Scientist: How can a small helical protein grip a surface where greasy side chains lie among charged and polar ones? The target is adhesion protein FadA from Algoriphagus, possibly one domain of it.

Target sequence: MKRLSLILGIFTALLFSTARVNSAYAQTESSSTKKEIKEEQKVQKAKVKLEKSRLKLSKTKDKYNSKLSKFEKNNSAGRLSPNDISKSTKALEKQRKAIEKLQKQISGLEAFLKESGEMI

Starting minibinder: SVALILSAFRRWVERYSRAPKRDNRSYQRAISQLAGRLTGTPGEEVEEVLRLMAEEDPKYAKEVAEEYEKQLEFLKQVKKF

The two are predicted to dock like this:
């Protein structure tokens, strides 16, 4: 009875040790796989943000070009006061700066994706 | 057209030679509108128009030319994207 109880204790300890070793392997593989998944998620987030930023840039450029065309048309027809010109040029400059910021963000995302081996 | 711009310039000069700067808003509006029309005019024609304005009234022509250069500089800095 004492020897059977000792054998059961050893067998339980061996199963527990085997489970810990398997857990260590699973943790190692899980940690390596987690790193790969995290890097892939970072790449996918960059791709999504790049696509969204390119769409926003296209829409913002269209709005800017439309406002600029209207400004040029009205100004060349002699329709604008000094106050109208000041308001329009200030608004155009603000929107131009927003476009430049978007272009810089897009360039950064493209550089990141190129370094990651992704197509732009 | 060149003729319409010169006609507007002459009317503006006549108005303000009689009562200089009594209505500064109207004066500045006229300068801005003449300069604006010049930004829509081909550059070779602009040079001719400014020259003819300067022959008629060099003081008022200078004010138009300065405003034109200011507006043109803004337009050159603005990019179409």
């Amino acid at each position: 009875m004492k020897r059977l109880s000792l054998i059961l204790g050893i067998f339980t300890a061996l199963l527990f040790s085997t489970a810990r070793v398997n857990s260590a392997y699973a943790q190692t593989e899980s940690s390596s796989t987690k790193k790969e998944i995290k890097e892939e998620q970072k790449v996918q987030k960059a791709k999504v943000k790049l696509e969204k930023s390119r769409l926003k840039l296209s829409k913002t450029k269209d709005k800017y070009n439309s406002k600029l065309s209207k400004f040029e048309k009205n100004n060349s027809a002699g329709r604008l006061s000094p106050n109208d010109i000041s308001k329009s040029t200030k608004a155009l400059e603000k929107q131009r700066k927003a476009i430049e910021k978007l272009q810089k963000q897009i360039s950064g995302l493209e550089a990141f994706l190129k370094e990651s081996g992704e197509m732009i | 057209s060149v003729a319409l711009i010169l006609s507007a310039f002459r009317r503006w000069v006549e108005r303000y030679s009689r009562a200089p700067k009594r209505d500064n808003r109207s004066y500045q509006r006229a300068i801005s509108q003449l300069a604006g029309r010049l930004t829509g005019t081909p550059g070779e024609e602009v040079e001719e128009v400014l020259r003819l304005m300067a022959e008629e009234d060099p003081k008022y022509a200078k004010e138009v030319a300065e405003e034109y250069e200011k507006q043109l500089e803004f337009l050159k800095q603005v990019k179409k994207f």

Colleague: It must cover nonpolar surface without stranding charges. Initially, its fourth helix and tail lie against the target's helices, while its second helix meets the region around target G78 to P82. All structures and binding outcomes here are computed estimates, with nothing measured. Each trial edits the best binder so far, called the reference.

Scientist: What about R to L at position 29, Q to I at 33, L to H at 75 and K to R at 79?

Colleague: The calculation strongly disfavors them and finds no reliable placement. The original R29 meets target S81 and P82, Q33 hydrogen-bonds to the target's G78 backbone, and L75 covers target F71 and E72. Disturbing any of these could contribute.

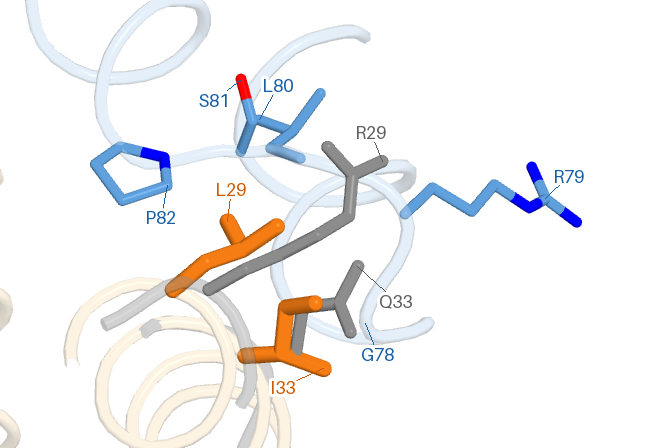
Q to I at position 33 and R to L at 29, overlaid on the reference pose near target G78 to P82, with old side chains gray, new ones orange and target residues blue. Throughout, dashed lines are the polar contacts of just the one model drawn; the description keeps to bonds found in a majority of the models.

Scientist: And S to A at position 32?

Colleague: A predicted gain, making this the reference. Both side chains rest against target P82, so dropping the hydroxyl probably suits that nonpolar ring.

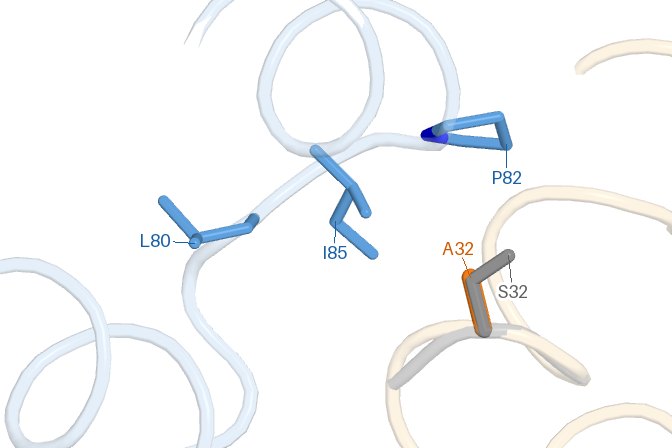
S to A at position 32, beside target L80, P82 and I85.

Scientist: What of F to L at position 74 with V to L at 78?

Colleague: The pair is favored and carries forward. Position 74 gives up target F71, T89 and L92, but the longer L78 reaches T89 and L92, keeps L68 and adds a backbone hydrogen bond to target Y64. It seems to take over the packing, though neither edit is tested alone.

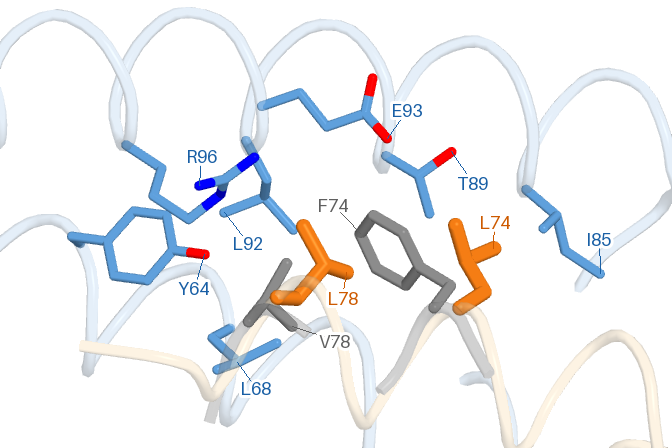
V to L at position 78 and F to L at 74, with target Y64, L68, T89 and L92.

Scientist: Next, Q to N at position 33, Q to M at 71, L to K at 78 and F to Y at 81?

Colleague: A large predicted loss. K78 pairs with target E93 but abandons T89 and L92. Position 71 loses its hydrogen bond to target N75, and binder K79 its salt bridge to target E72. The new charge pair apparently cannot compensate.

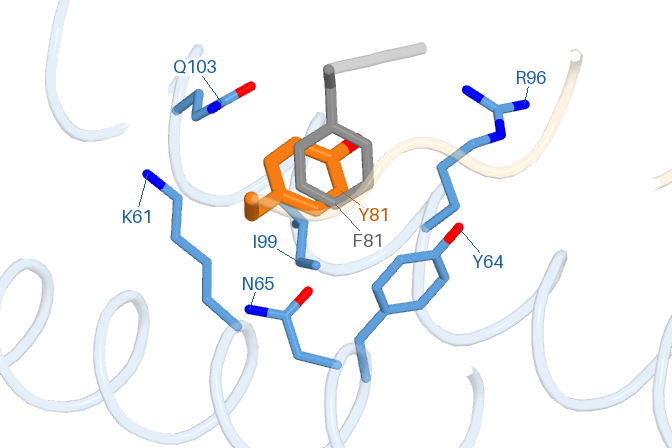
F to Y at position 81 near target K61, Y64 and N65, with the old binder overlaid on the new pose.

Scientist: What does L to E at position 75 do alone?

Colleague: It is expected to give a far weaker binder, with no dependable pose. Leucine lies against target F71 and E72, so glutamate would plausibly sacrifice nonpolar contact and repel E72.

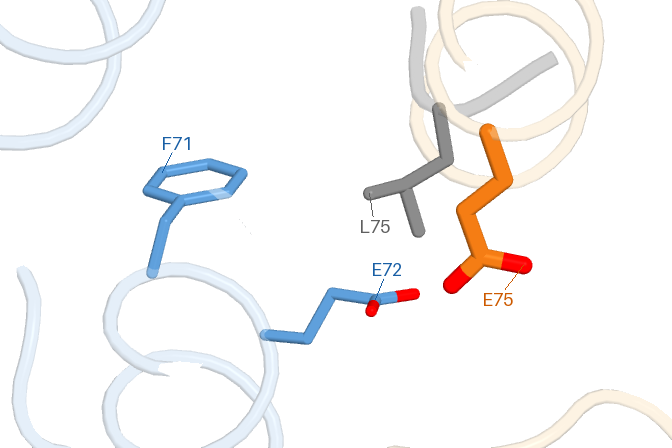
L to E at position 75, overlaid on the reference pose beside target F71 and E72.

Scientist: How about A to K at position 32, Q to K at 71, L to V at 74 and L to I at 78?

Colleague: These are heavily disfavored, and the binder's placement becomes uncertain. Q71's bond to target N75 and L78's fit against target L68, T89 and L92 are both at risk, but the cause cannot be isolated.

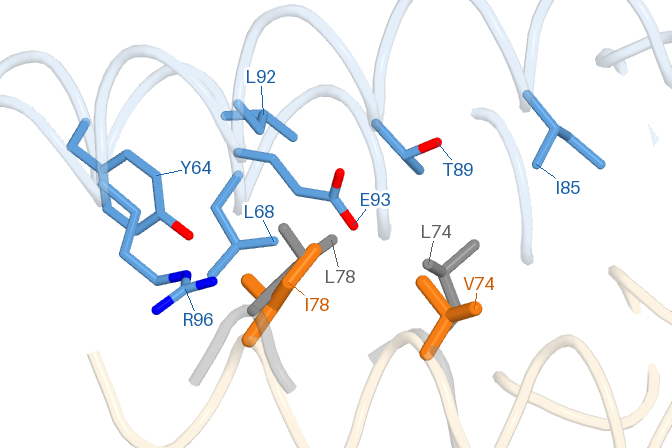
L to I at position 78 and L to V at 74, overlaid on the reference pose near target L68, I85, T89 and L92.

Scientist: And Q to R at position 77 with K to R at 79?

Colleague: The prediction is essentially unchanged, so the reference stays. R79 preserves the salt bridge to target E72. Position 77 goes from grazing target R96 to pairing with E93, perhaps gaining little because water competes for these charges.

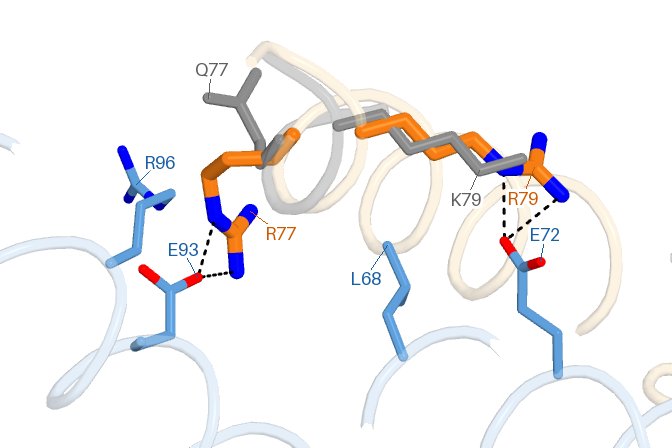
K to R at position 79 and Q to R at 77, with target E72, E93 and R96.

Scientist: What follows from R to H at position 29, Q to R at 33, G to E at 36 and L to M at 78?

Colleague: A steep predicted loss, without a trustworthy pose to explain it. G36 sits near target N75 and S76, where glutamate might crowd, and the edits also replace Q33 and L78, both established contacts.

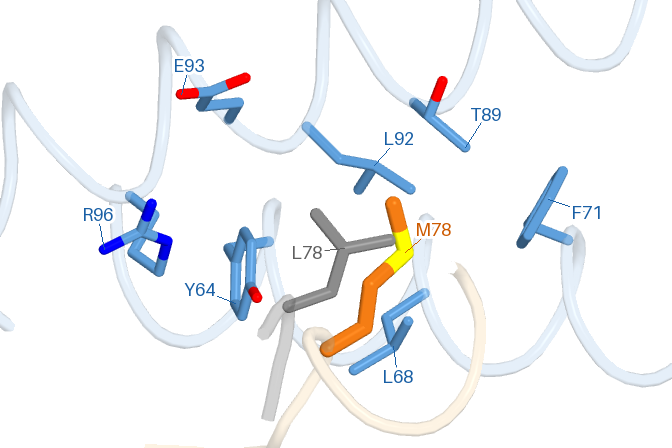
L to M at position 78, among target Y64, L68, T89 and L92.

Scientist: Then Q to D at position 28, L to F at 75, Q to R at 77 and K to R at 79?

Colleague: This is expected to be a stronger binder and becomes the reference. F75 keeps target F71 and E72 and adds L68 and N75, while binder L78 also reaches F71. R77 bonds with target E93 and R96, R79 loses the E72 bridge, and D28 only skims target P82. Since the arginine pair was neutral before, the broad aromatic ring is a plausible contributor, though it is not isolated.

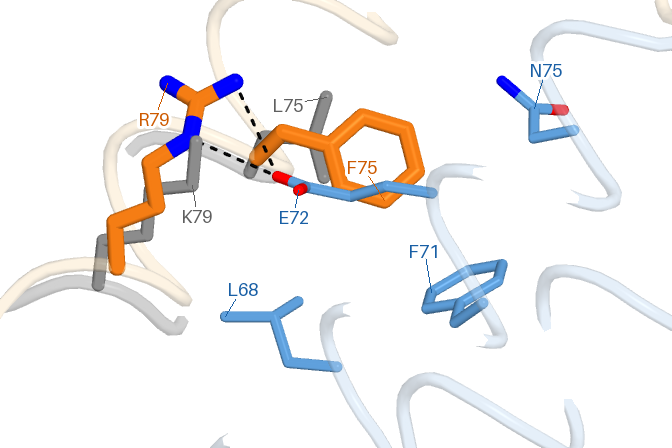
L to F at position 75 and K to R at 79, with target L68, F71, E72 and N75.

Scientist: What about A to R at position 32?

Colleague: The calculation disfavors it. Arginine keeps target P82 and adds I85, but binder L74 loses the contact it now has with target T89. A long, charged side chain may sit poorly on this nonpolar patch.

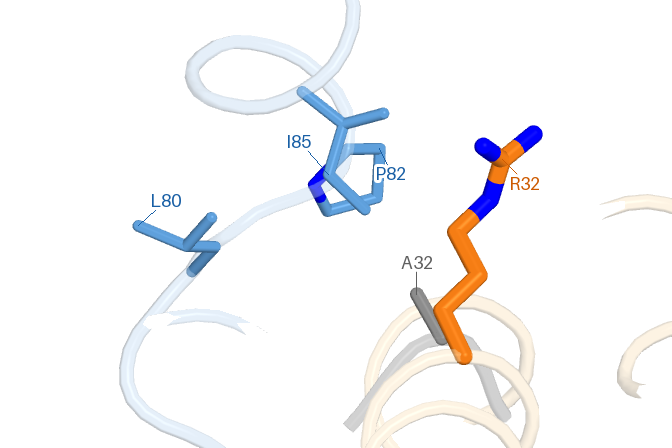
A to R at position 32, beside target L80, P82 and I85.

Scientist: And R to L at position 37?

Colleague: Predicted binding stays level, and the edit is not kept. Leucine settles against target A77 and G78, which arginine only brushed, but these tiny residues probably offer little surface to bury.

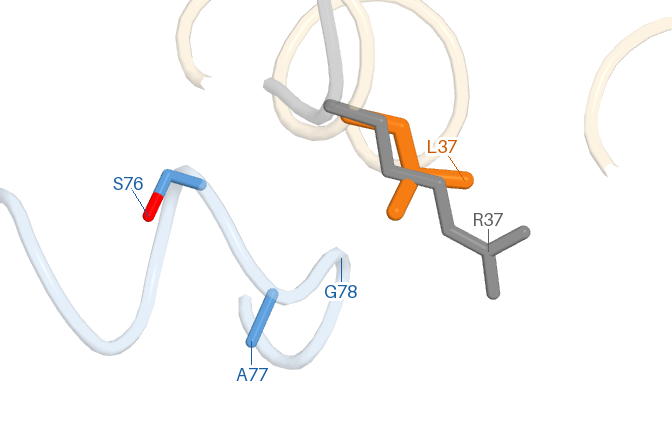
R to L at position 37, near target S76, A77 and G78.

Scientist: How does Q to M at position 33 fare?

Colleague: The calculation is indifferent, so glutamine stays. Methionine retains contact with target G78 without the hydrogen bond to its backbone, suggesting that bond is dispensable.

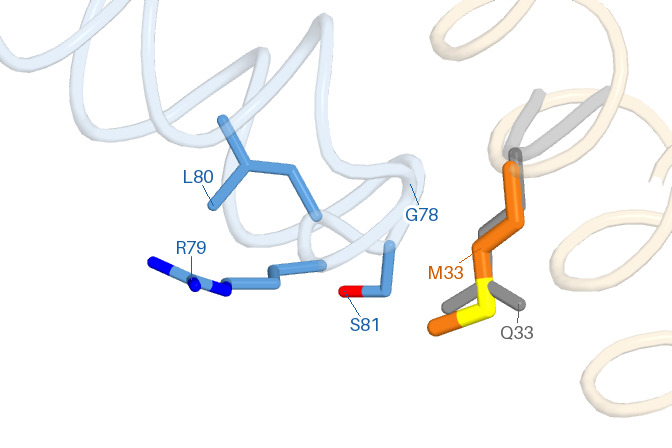
Q to M at position 33, alongside target G78 to S81.

Scientist: What of E to A at position 67, L to P at 74, F to L at 75 and K to R at 80?

Colleague: A much weaker binder is expected. Position 75 retains only target F71, which binder L78 no longer reaches, and proline may strain the helix. R80's new bonds to target S69 and E72 do not rescue the combination.

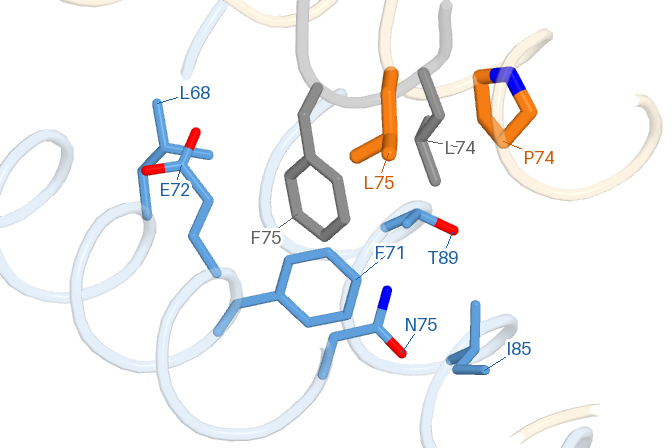
F to L at position 75 and L to P at 74, with target L68, F71, N75 and T89.

Scientist: And G to A at position 40?

Colleague: No appreciable predicted change, and the reference stands. Either residue only grazes target S76, so the added methyl seems to have little to engage.

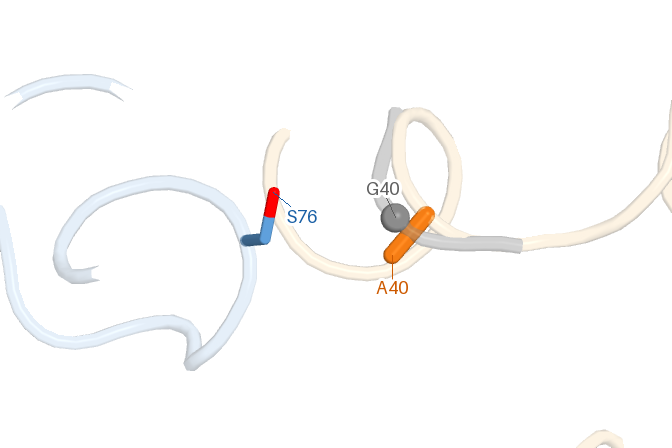
G to A at position 40, near target S76.

Scientist: What about R to A at position 18 with F to Q at 81?

Colleague: That brings a large predicted loss. F81 rests against target K61, Y64 and R96, whereas glutamine finds no lasting partner. The binder shifts, and its R77 loses target E93. Position 18 makes no stable contact either way, so the missing ring is the likelier cause, though an effect on the fold remains possible.

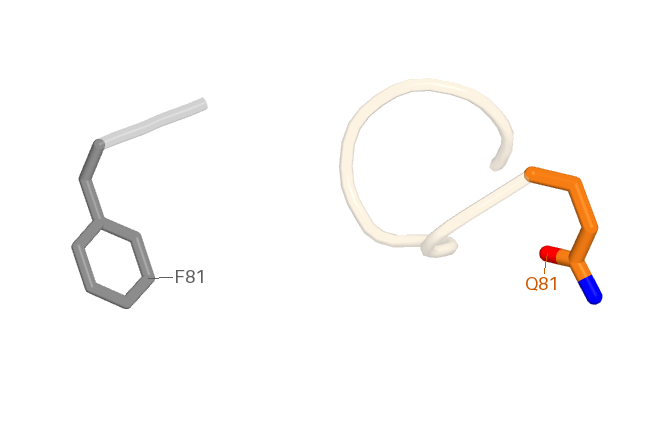
F to Q at position 81, with the old binder overlaid on the new pose and no target residue close enough to draw.

Scientist: And R to W at position 29, A to E at 32, L to N at 74 and K to P at 80?

Colleague: The set is disfavored by the calculation. W29 gains a hydrogen bond to the target's L80 backbone, N74 gains one to target T89, and P80 meets target L68. However, E32 trades target P82 for I85. Polar groups replacing nonpolar packing may cost more than the new bonds return.

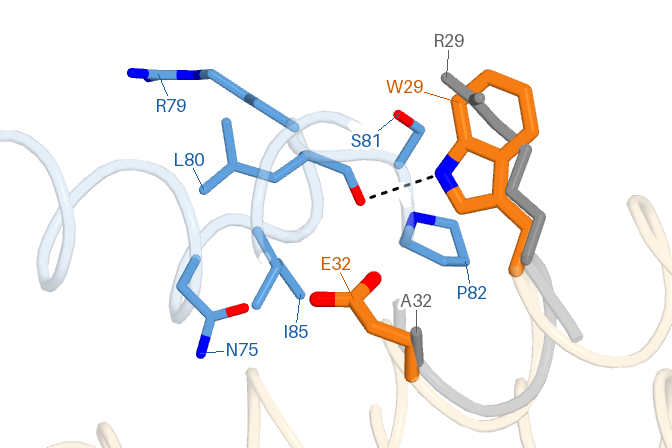
R to W at position 29 and A to E at 32, near target L80, S81, P82 and I85.

Scientist: Which design comes out best overall?

Colleague: The one carrying D28, A32, L74, F75, R77, L78 and R79. It has a confidently modelled interface and shows a large predicted gain over the start.

Final sequence: SVALILSAFRRWVERYSRAPKRDNRSYDRAIAQLAGRLTGTPGEEVEEVLRLMAEEDPKYAKEVAEEYEKQLELFKRLRKF

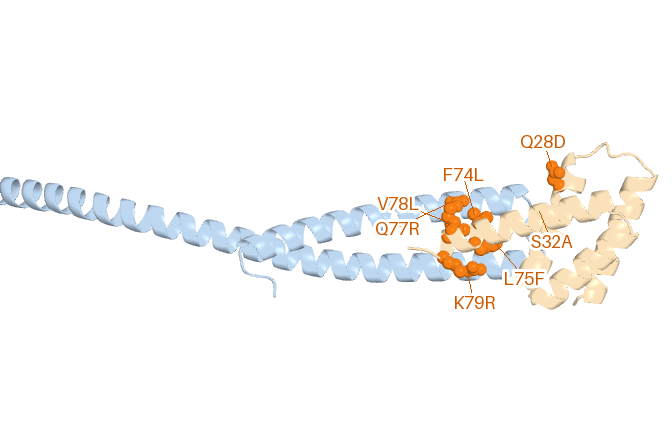
The final complex, with the target pale blue, the binder pale orange and side chains that differ from the start as orange spheres.

Scientist: So what does this target want from a binder?

Colleague: The predictions favor a nonpolar ridge along the binder's fourth helix and tail: phenylalanine at 75 across target L68, F71, E72 and N75, leucine at 78 against target F71 and L92, and phenylalanine at 81 by target K61, Y64 and R96. Much of that evidence comes from combined edits. Around the ridge, binder Q71, L74 and R77 meet target N75, T89 and E93 respectively. On the second helix, a small nonpolar residue at 32 is preferred against target P82, while the single edits at 33, 37 and 40 make little difference.

The predictions argue against acid at 75 or a long charged residue at 32 and, less directly, against charge at 78, proline at 74 or losing the ring at 81. Extra salt bridges and hydrogen bonds are not expected to make up for lost nonpolar packing.